Biochemist: The target is bacterial translation initiation factor IF-3, with this sequence: MERVFLKVLERADIRMMKEVRLVGEGRNEIVQALEALRIAEEEGLNLVLVSAPEAIPPVVRIEDFKKLQYEKKKKQKANRQTSDLKEIQLKANITDHDMQTKVSAIDKFLTRGDKVKVVVRLKGRERDNPQRAHDLVDRVIAAVSVASKAHKIPGPIATAIIEPGAKA

The starting minibinder is: HEEERFEEAKALLSQQIAILRILEPDADEFIRILEEVAESARSARELGELRTRVLEIMAAAGEDPSLIRQQAEELREFADQ

The predicted pose of the binder on its target:
Amino acid sequence: MERVFLKVLERADIRMMKEVRLVGEGRNEIVQALEALRIAEEEGLNLVLVSAPEAIPPVVRIEDFKKLQYEKKKKQKANRQTSDLKEIQLKANITDHDMQTKVSAIDKFLTRGDKVKVVVRLKGRERDNPQRAHDLVDRVIAAVSVASKAHKIPGPIATAIIEPGAKA
Amino acid sequence: HEEERFEEAKALLSQQIAILRILEPDADEFIRILEEVAESARSARELGELRTRVLEIMAAAGEDPSLIRQQAEELREFADQ
Repeated sequence: MERVFLKVLERADIRMMKEVRLVGEGRNEIVQALEALRIAEEEGLNLVLVSAPEAIPPVVRIEDFKKLQYEKKKKQKANRQTSDLKEIQLKANITDHDMQTKVSAIDKFLTRGDKVKVVVRLKGRERDNPQRAHDLVDRVIAAVSVASKAHKIPGPIATAIIEPGAKA
Repeated sequence: HEEERFEEAKALLSQQIAILRILEPDADEFIRILEEVAESARSARELGELRTRVLEIMAAAGEDPSLIRQQAEELREFADQ
């Protein structure tokens, strides 16, 4: 299974492209796709697409193809072992009853071996009190009864990722 | 004003990358590339393109596609104001 990112670009691929963002090794510039390919060829390396093909502009790197193929195979093997991710979204004004329902669902997902993403989104005037959303996430994490490890994610949206299996 | 929108878009992108690091621990090199490109971005439009790429990777990790679209629209709205 070939992922879209980390694709080695060939001349046929380049004909479908105009400008690309060439990044890495101190570079961050927009150049013509053919020029990026010429640069990679001069270095004896490959031009690799690291963004979605429809990105504007597409993002590319110059990389050693053999190294990338090894890492790609390693990633495919690891993905066979990853658990599902379940998302639980809470409103800032959630009732205690609804919160208990959400926590019970989280406990079930964690028992199955799934990861859980807990999200509180604020809209309108709710954004005036962002700490309320973060406090709610803390309350949810504290209420989870199944052995787990939680990662609070800094940023504008109050978010935590809860993973199963941290026994005691 | 535009600086505030840009910094907000950058904060959203950084948060998405942090989530991706937890969901896809084997993608460390790719995540480093995304962070490097994000630091070089000069506009919210460029950040929007990078966020779209991050959201596509997160979809491969099983995140809800409708949420991904909502996040991309939010970033695009910041870029267009």

Structural biologist: All structures and binding outcomes here are computational predictions, and none has been measured.

Biochemist: Rate the binder replacements Ile33→Val, Arg45→Lys and Glu46→Thr: helpful, harmful or neutral?

Structural biologist: Neutral, by prediction, so the starting design remains the baseline. There, Ile33 rests against target Val50 and Arg61, Glu46 forms a salt bridge with target Arg21, and Arg45 has no stable partner. The candidate cannot be placed reliably, so its contacts are unknown.

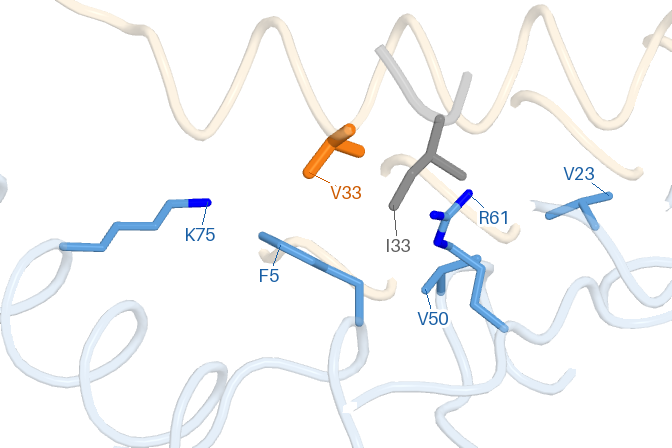
Ile33→Val overlaid on the baseline pose, with the old side chain gray, the new one orange, and target residues, including Val50 and Arg61, blue. In every panel, a dashed line is a polar contact in that particular model; the description keeps to bonds found in a majority of the models.

Biochemist: What do Gln15→Glu, Phe30→Leu and Arg53→Val do to the interaction?

Structural biologist: They are predicted to loosen it. In the baseline, Gln15 hydrogen-bonds to the backbone of target Ile153, Pro154 and Ile157, while binder Phe30 and Arg53 meet target Phe5. Glutamate cannot donate hydrogen bonds as glutamine does, which may matter, but the new pose is uncertain and the replacements come together.

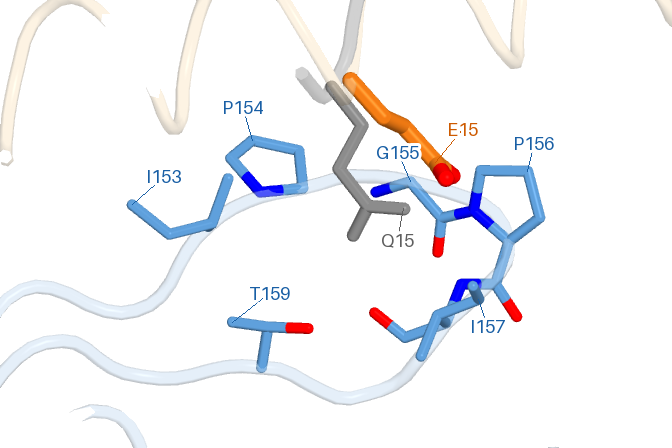
Gln15→Glu overlaid on the baseline pose, beside target Ile153 through Ile157.

Biochemist: Evaluate Phe30→Asn, Glu46→Lys and Arg53→Trp: better, worse or equivalent?

Structural biologist: Equivalent in predicted binding, though without a dependable pose. That suggests the original contacts from these positions, to target Phe5, Val50 and Arg21, are dispensable in this baseline.

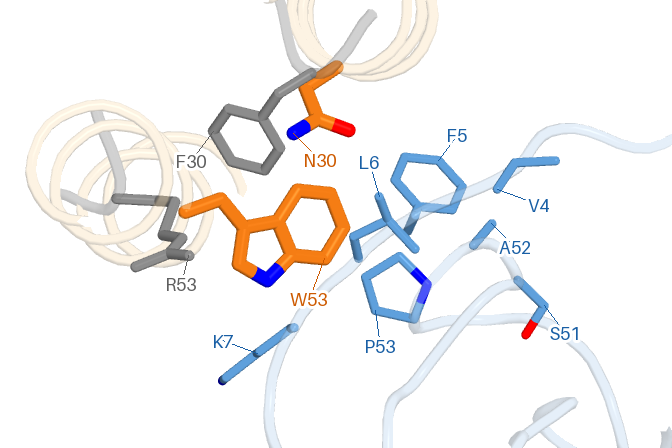
Arg53→Trp and Phe30→Asn, with target Phe5, Leu6 and Ser51.

Biochemist: Could Phe30→Met, Arg32→Met and Glu49→Asn weaken the interaction?

Structural biologist: Unlikely; it is expected to stay similar. The binder shifts, and none of the new residues holds a steady contact. Phe30's packing against target Phe5 and Val50 again looks expendable, while Arg32 and Glu49 have little contact to lose.

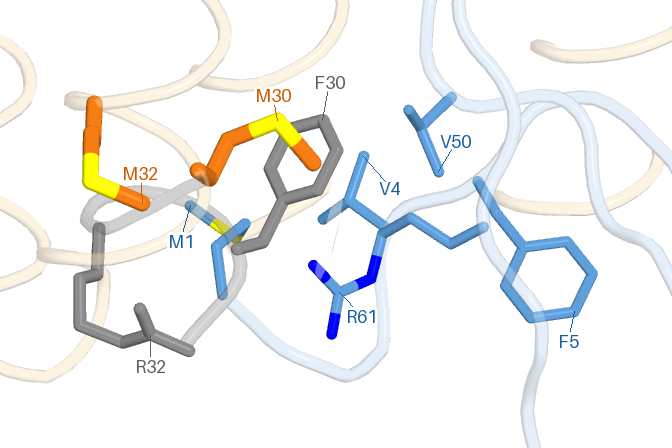
Phe30→Met and Arg32→Met, with target Phe5, Val50 and Arg61.

Biochemist: Suppose I claim Leu23→Tyr, Glu46→Trp and Arg53→His improve on the baseline. Do you agree?

Structural biologist: I disagree; predicted binding is worse. Binder Leu23 sits against target Leu85, where a bulkier tyrosine might fit poorly. Without a trustworthy pose, I cannot separate that from disturbed contacts with target Arg21 and Phe5.

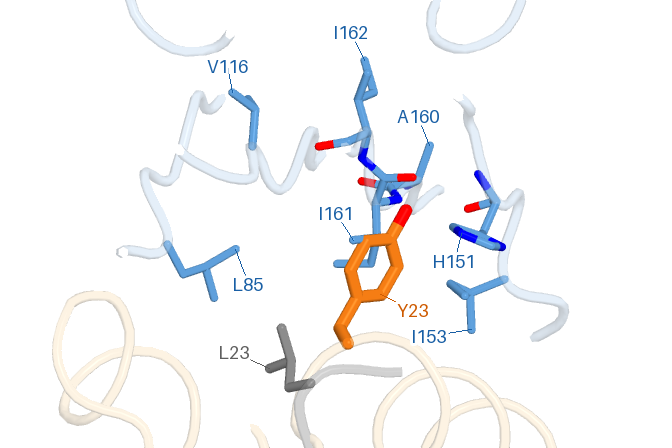
Leu23→Tyr overlaid on the baseline pose, near target Leu85 and Ile161.

Biochemist: What is the net effect of Ser43→Asn, Leu50→Ala and Glu63→Tyr?

Structural biologist: A predicted gain, making this the new baseline. Binder positions 43 and 50 have no stable contact before or after, and loop position 63 goes from grazing target Leu85 to grazing Ser83. The benefit may be indirect, since binder Glu36 and Val37 gain packing against target Arg61 and Val50, respectively.

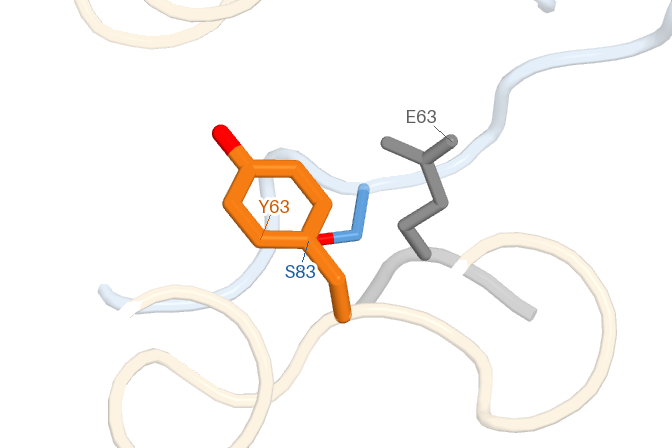
Glu63→Tyr near target Ser83, with the old binder overlaid on the new pose.

Biochemist: Do Ile22→Met, Phe30→Leu and Glu49→Arg help, hurt or make no difference?

Structural biologist: They hurt predicted binding. Met22 keeps isoleucine's contacts with target His151 and Ile161 and adds Ile153, while the other two positions lose only glancing contacts. The binder shifts, but these contacts don't clearly explain the loss.

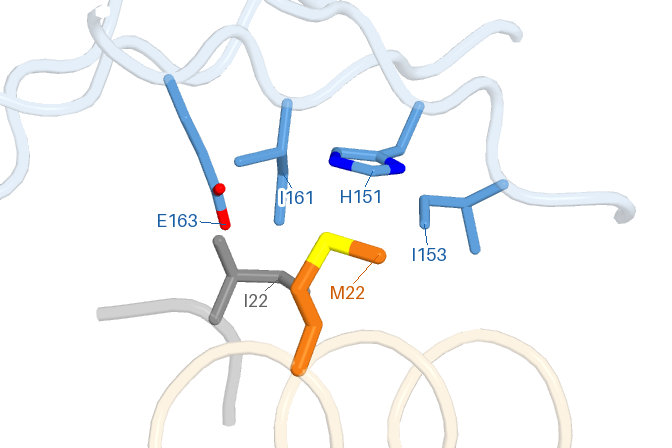
Ile22→Met, with target His151, Ile153 and Ile161.

Biochemist: What happens to the interaction with Gln15→Met, Arg45→Pro and Tyr63→Lys?

Structural biologist: It loosens greatly in the prediction, with no reliable pose. Methionine cannot reproduce Gln15's hydrogen bonds to the backbone of target Ile153 and Ile157, and proline could disturb the binder's third helix. Either might contribute; Tyr63 has only a faint contact to lose.

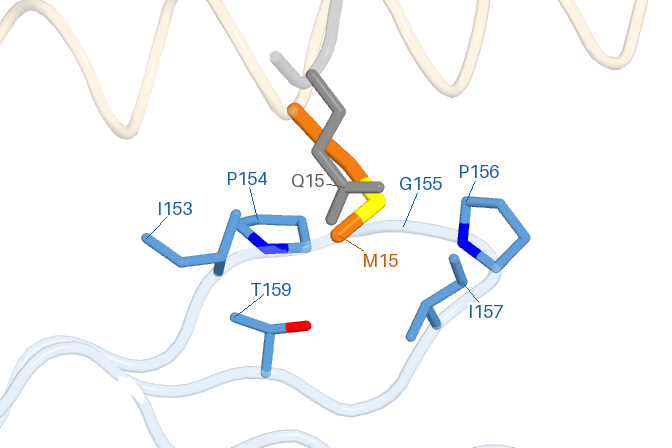
Gln15→Met beside target Ile153 through Ile157.

Biochemist: Do Ile19→Glu, Arg51→Phe and Arg53→Gln make a better, worse or equivalent binder?

Structural biologist: A better one, as modelled, and it becomes the baseline. In a shifted pose, Glu19 on the first helix preserves packing against target Ile153 and Ile161 and adds a salt bridge to Lys117, apparently suiting a greasy patch with a positive edge. Gln53 trades target Ser51 for packing and a hydrogen bond to Leu6's backbone. Phe51, like the arginine, has no steady partner. No replacement can take sole credit.

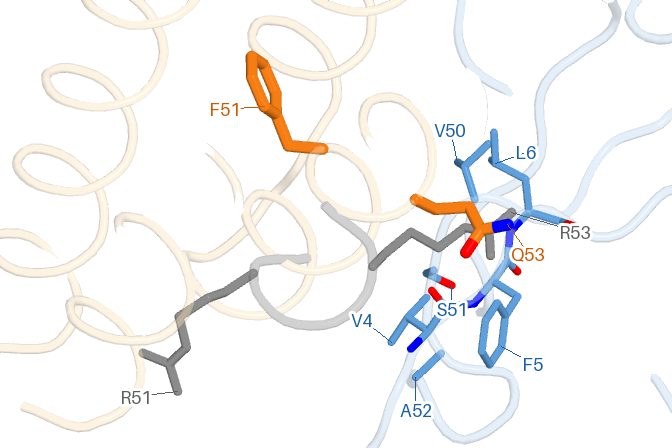
Arg53→Gln and Arg51→Phe, with target Leu6 and Ser51.

Biochemist: Could Lys10→Arg, Val37→Leu and Glu74→Asp weaken binding?

Structural biologist: Unlikely; they are predicted to strengthen it, and all carry forward. The pose shifts, and the longer Leu37 reaches target Val50, where valine has no lasting contact in the baseline. Asp74 keeps the salt bridge to target Arg121 and packing against Ile157, but gives up the bridge to Lys117. Binder position 10 stays unengaged. The added hydrophobic contact may contribute.

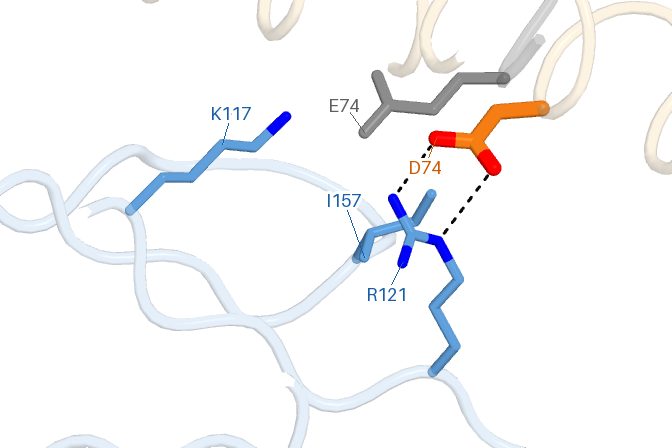
Glu74→Asp, with target Lys117, Arg121 and Ile157.

Biochemist: The claim is that Glu29→Arg, Glu46→Pro and Ala50→Val beat the baseline. Agree or disagree?

Structural biologist: Disagree; computed binding is worse. Arg29 turns a repulsion with target Glu63 into salt bridges with Glu25 and Glu63. However, Pro46 loses light contacts around target Pro57 and may distort the third helix, while binder Val50 merely brushes target Val4. New salt bridges don't guarantee a better candidate.

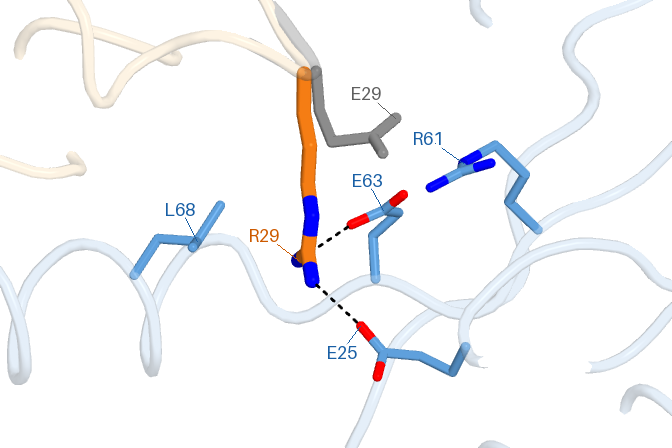
Glu29→Arg near target Glu25 and Glu63, with the old binder overlaid on the new pose.

Biochemist: What is the net effect of Ala50→Val alone?

Structural biologist: A predicted loss. Alanine's slight contact with target Val50 disappears, which explains little. Valine's branched side chain suits helices less well and takes more room. A preference for something small would also fit the earlier gain that includes Leu50→Ala.

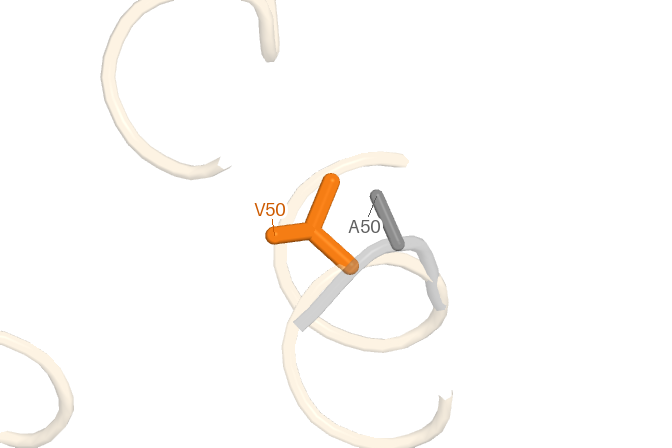
Ala50→Val, with the old binder overlaid on the new pose and no target residue close enough to draw.

Biochemist: How do you rate Leu23→Val, Glu56→Tyr and Leu67→Met?

Structural biologist: They hurt, according to the prediction. As the pose shifts, Val23 loses target Ile161, and Met67 only skims target Leu85, where leucine packs. Tyr56 exchanges a salt bridge to target Arg3 for contacts along Val50 to Ala52. Thinner hydrophobic packing may outweigh those additions.

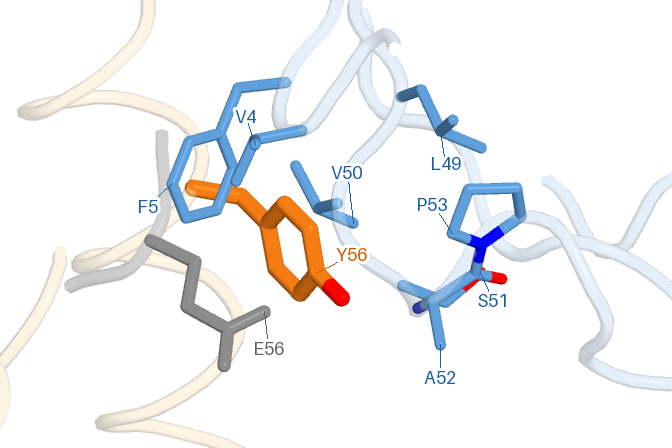
Glu56→Tyr near target Val50, Ser51 and Ala52, with the old binder overlaid on the new pose.

Biochemist: What does Ala60→Glu do to the interaction?

Structural biologist: It tightens the modelled interaction and joins the baseline. This third-helix position loses a backbone hydrogen bond to target Gln76 and only just reaches Arg3. The benefit may arise elsewhere: binder Asp28 gains a backbone hydrogen bond to target Glu71, and binder Glu29 gains packing and a salt bridge with target Lys67.

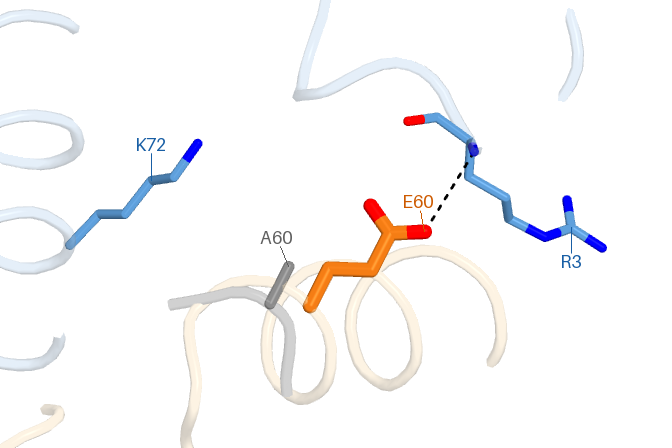
Ala60→Glu, with target Arg3 and Lys72.

Biochemist: Evaluate Leu12→Val, Asp28→Tyr and Asp74→Leu: better, worse or equivalent?

Structural biologist: Far worse in predicted binding. Leu12 lies against target Pro156 and Ile157, whereas the shorter valine scarcely reaches Pro156. Leu74 loses both the salt bridge to target Arg121 and packing against Ile157. Tyr28 retains the backbone bond to target Glu71, so the other two replacements are likelier causes, though neither is isolated.

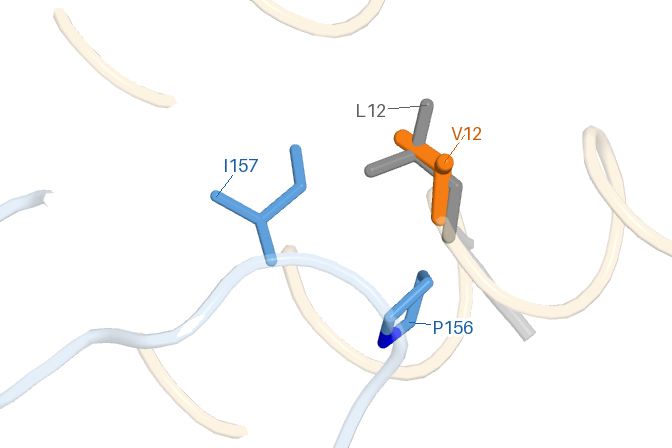
Leu12→Val, with target Pro156 and Ile157.

Biochemist: Which design comes out best overall?

Structural biologist: The Ala60→Glu candidate, which also carries Lys10→Arg, Ile19→Glu, Val37→Leu, Ser43→Asn, Leu50→Ala, Arg51→Phe, Arg53→Gln, Glu63→Tyr and Glu74→Asp. It is predicted to bind far better than the start, with a confidently modelled interface. Its sequence is: HEEERFEEARALLSQQIAELRILEPDADEFIRILEELAESARNARELGEAFTQVLEIMAEAGYDPSLIRQQAEDLREFADQ

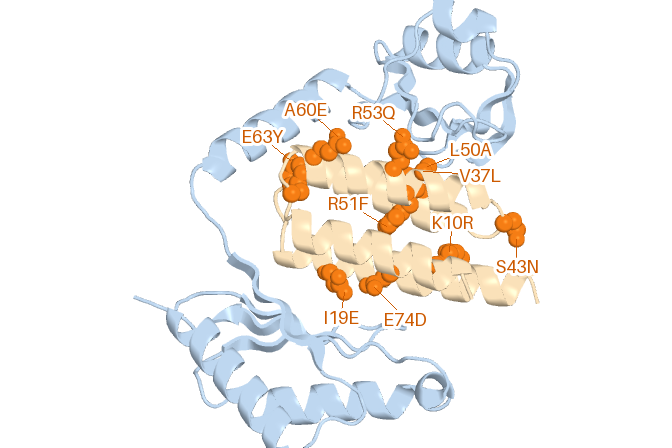
The final complex, with the target pale blue, the binder pale orange and side chains that differ from the start as orange spheres.

Biochemist: So what does this target want from a binder?

Structural biologist: The predictions favor a first helix with substantial hydrophobic side chains: Leu12 against target Pro156 and Ile157, and binder Ile22 and Leu23 around target Ile161. Between them, Gln15 hydrogen-bonds to target Thr159 and the Ile157 backbone. Binder Leu23 and Leu67 together cover target Leu85.

They also favor acidic binder residues facing the target's positive ones: Glu19 with Lys117, Glu29 with Lys67, Glu36 with Arg61, Glu46 with Arg21, and Asp74 with Arg121. Small Ala50, now nestled against target Val50, Ser51 and Val59, and binder Glu60 are the only choices supported by single replacements.

The predictions argue against valine at binder position 50. More tentatively, because those replacements come in groups, they disfavor replacing Gln15, shortening Leu12 or Leu23, removing the charge at 74, and putting proline in the third helix.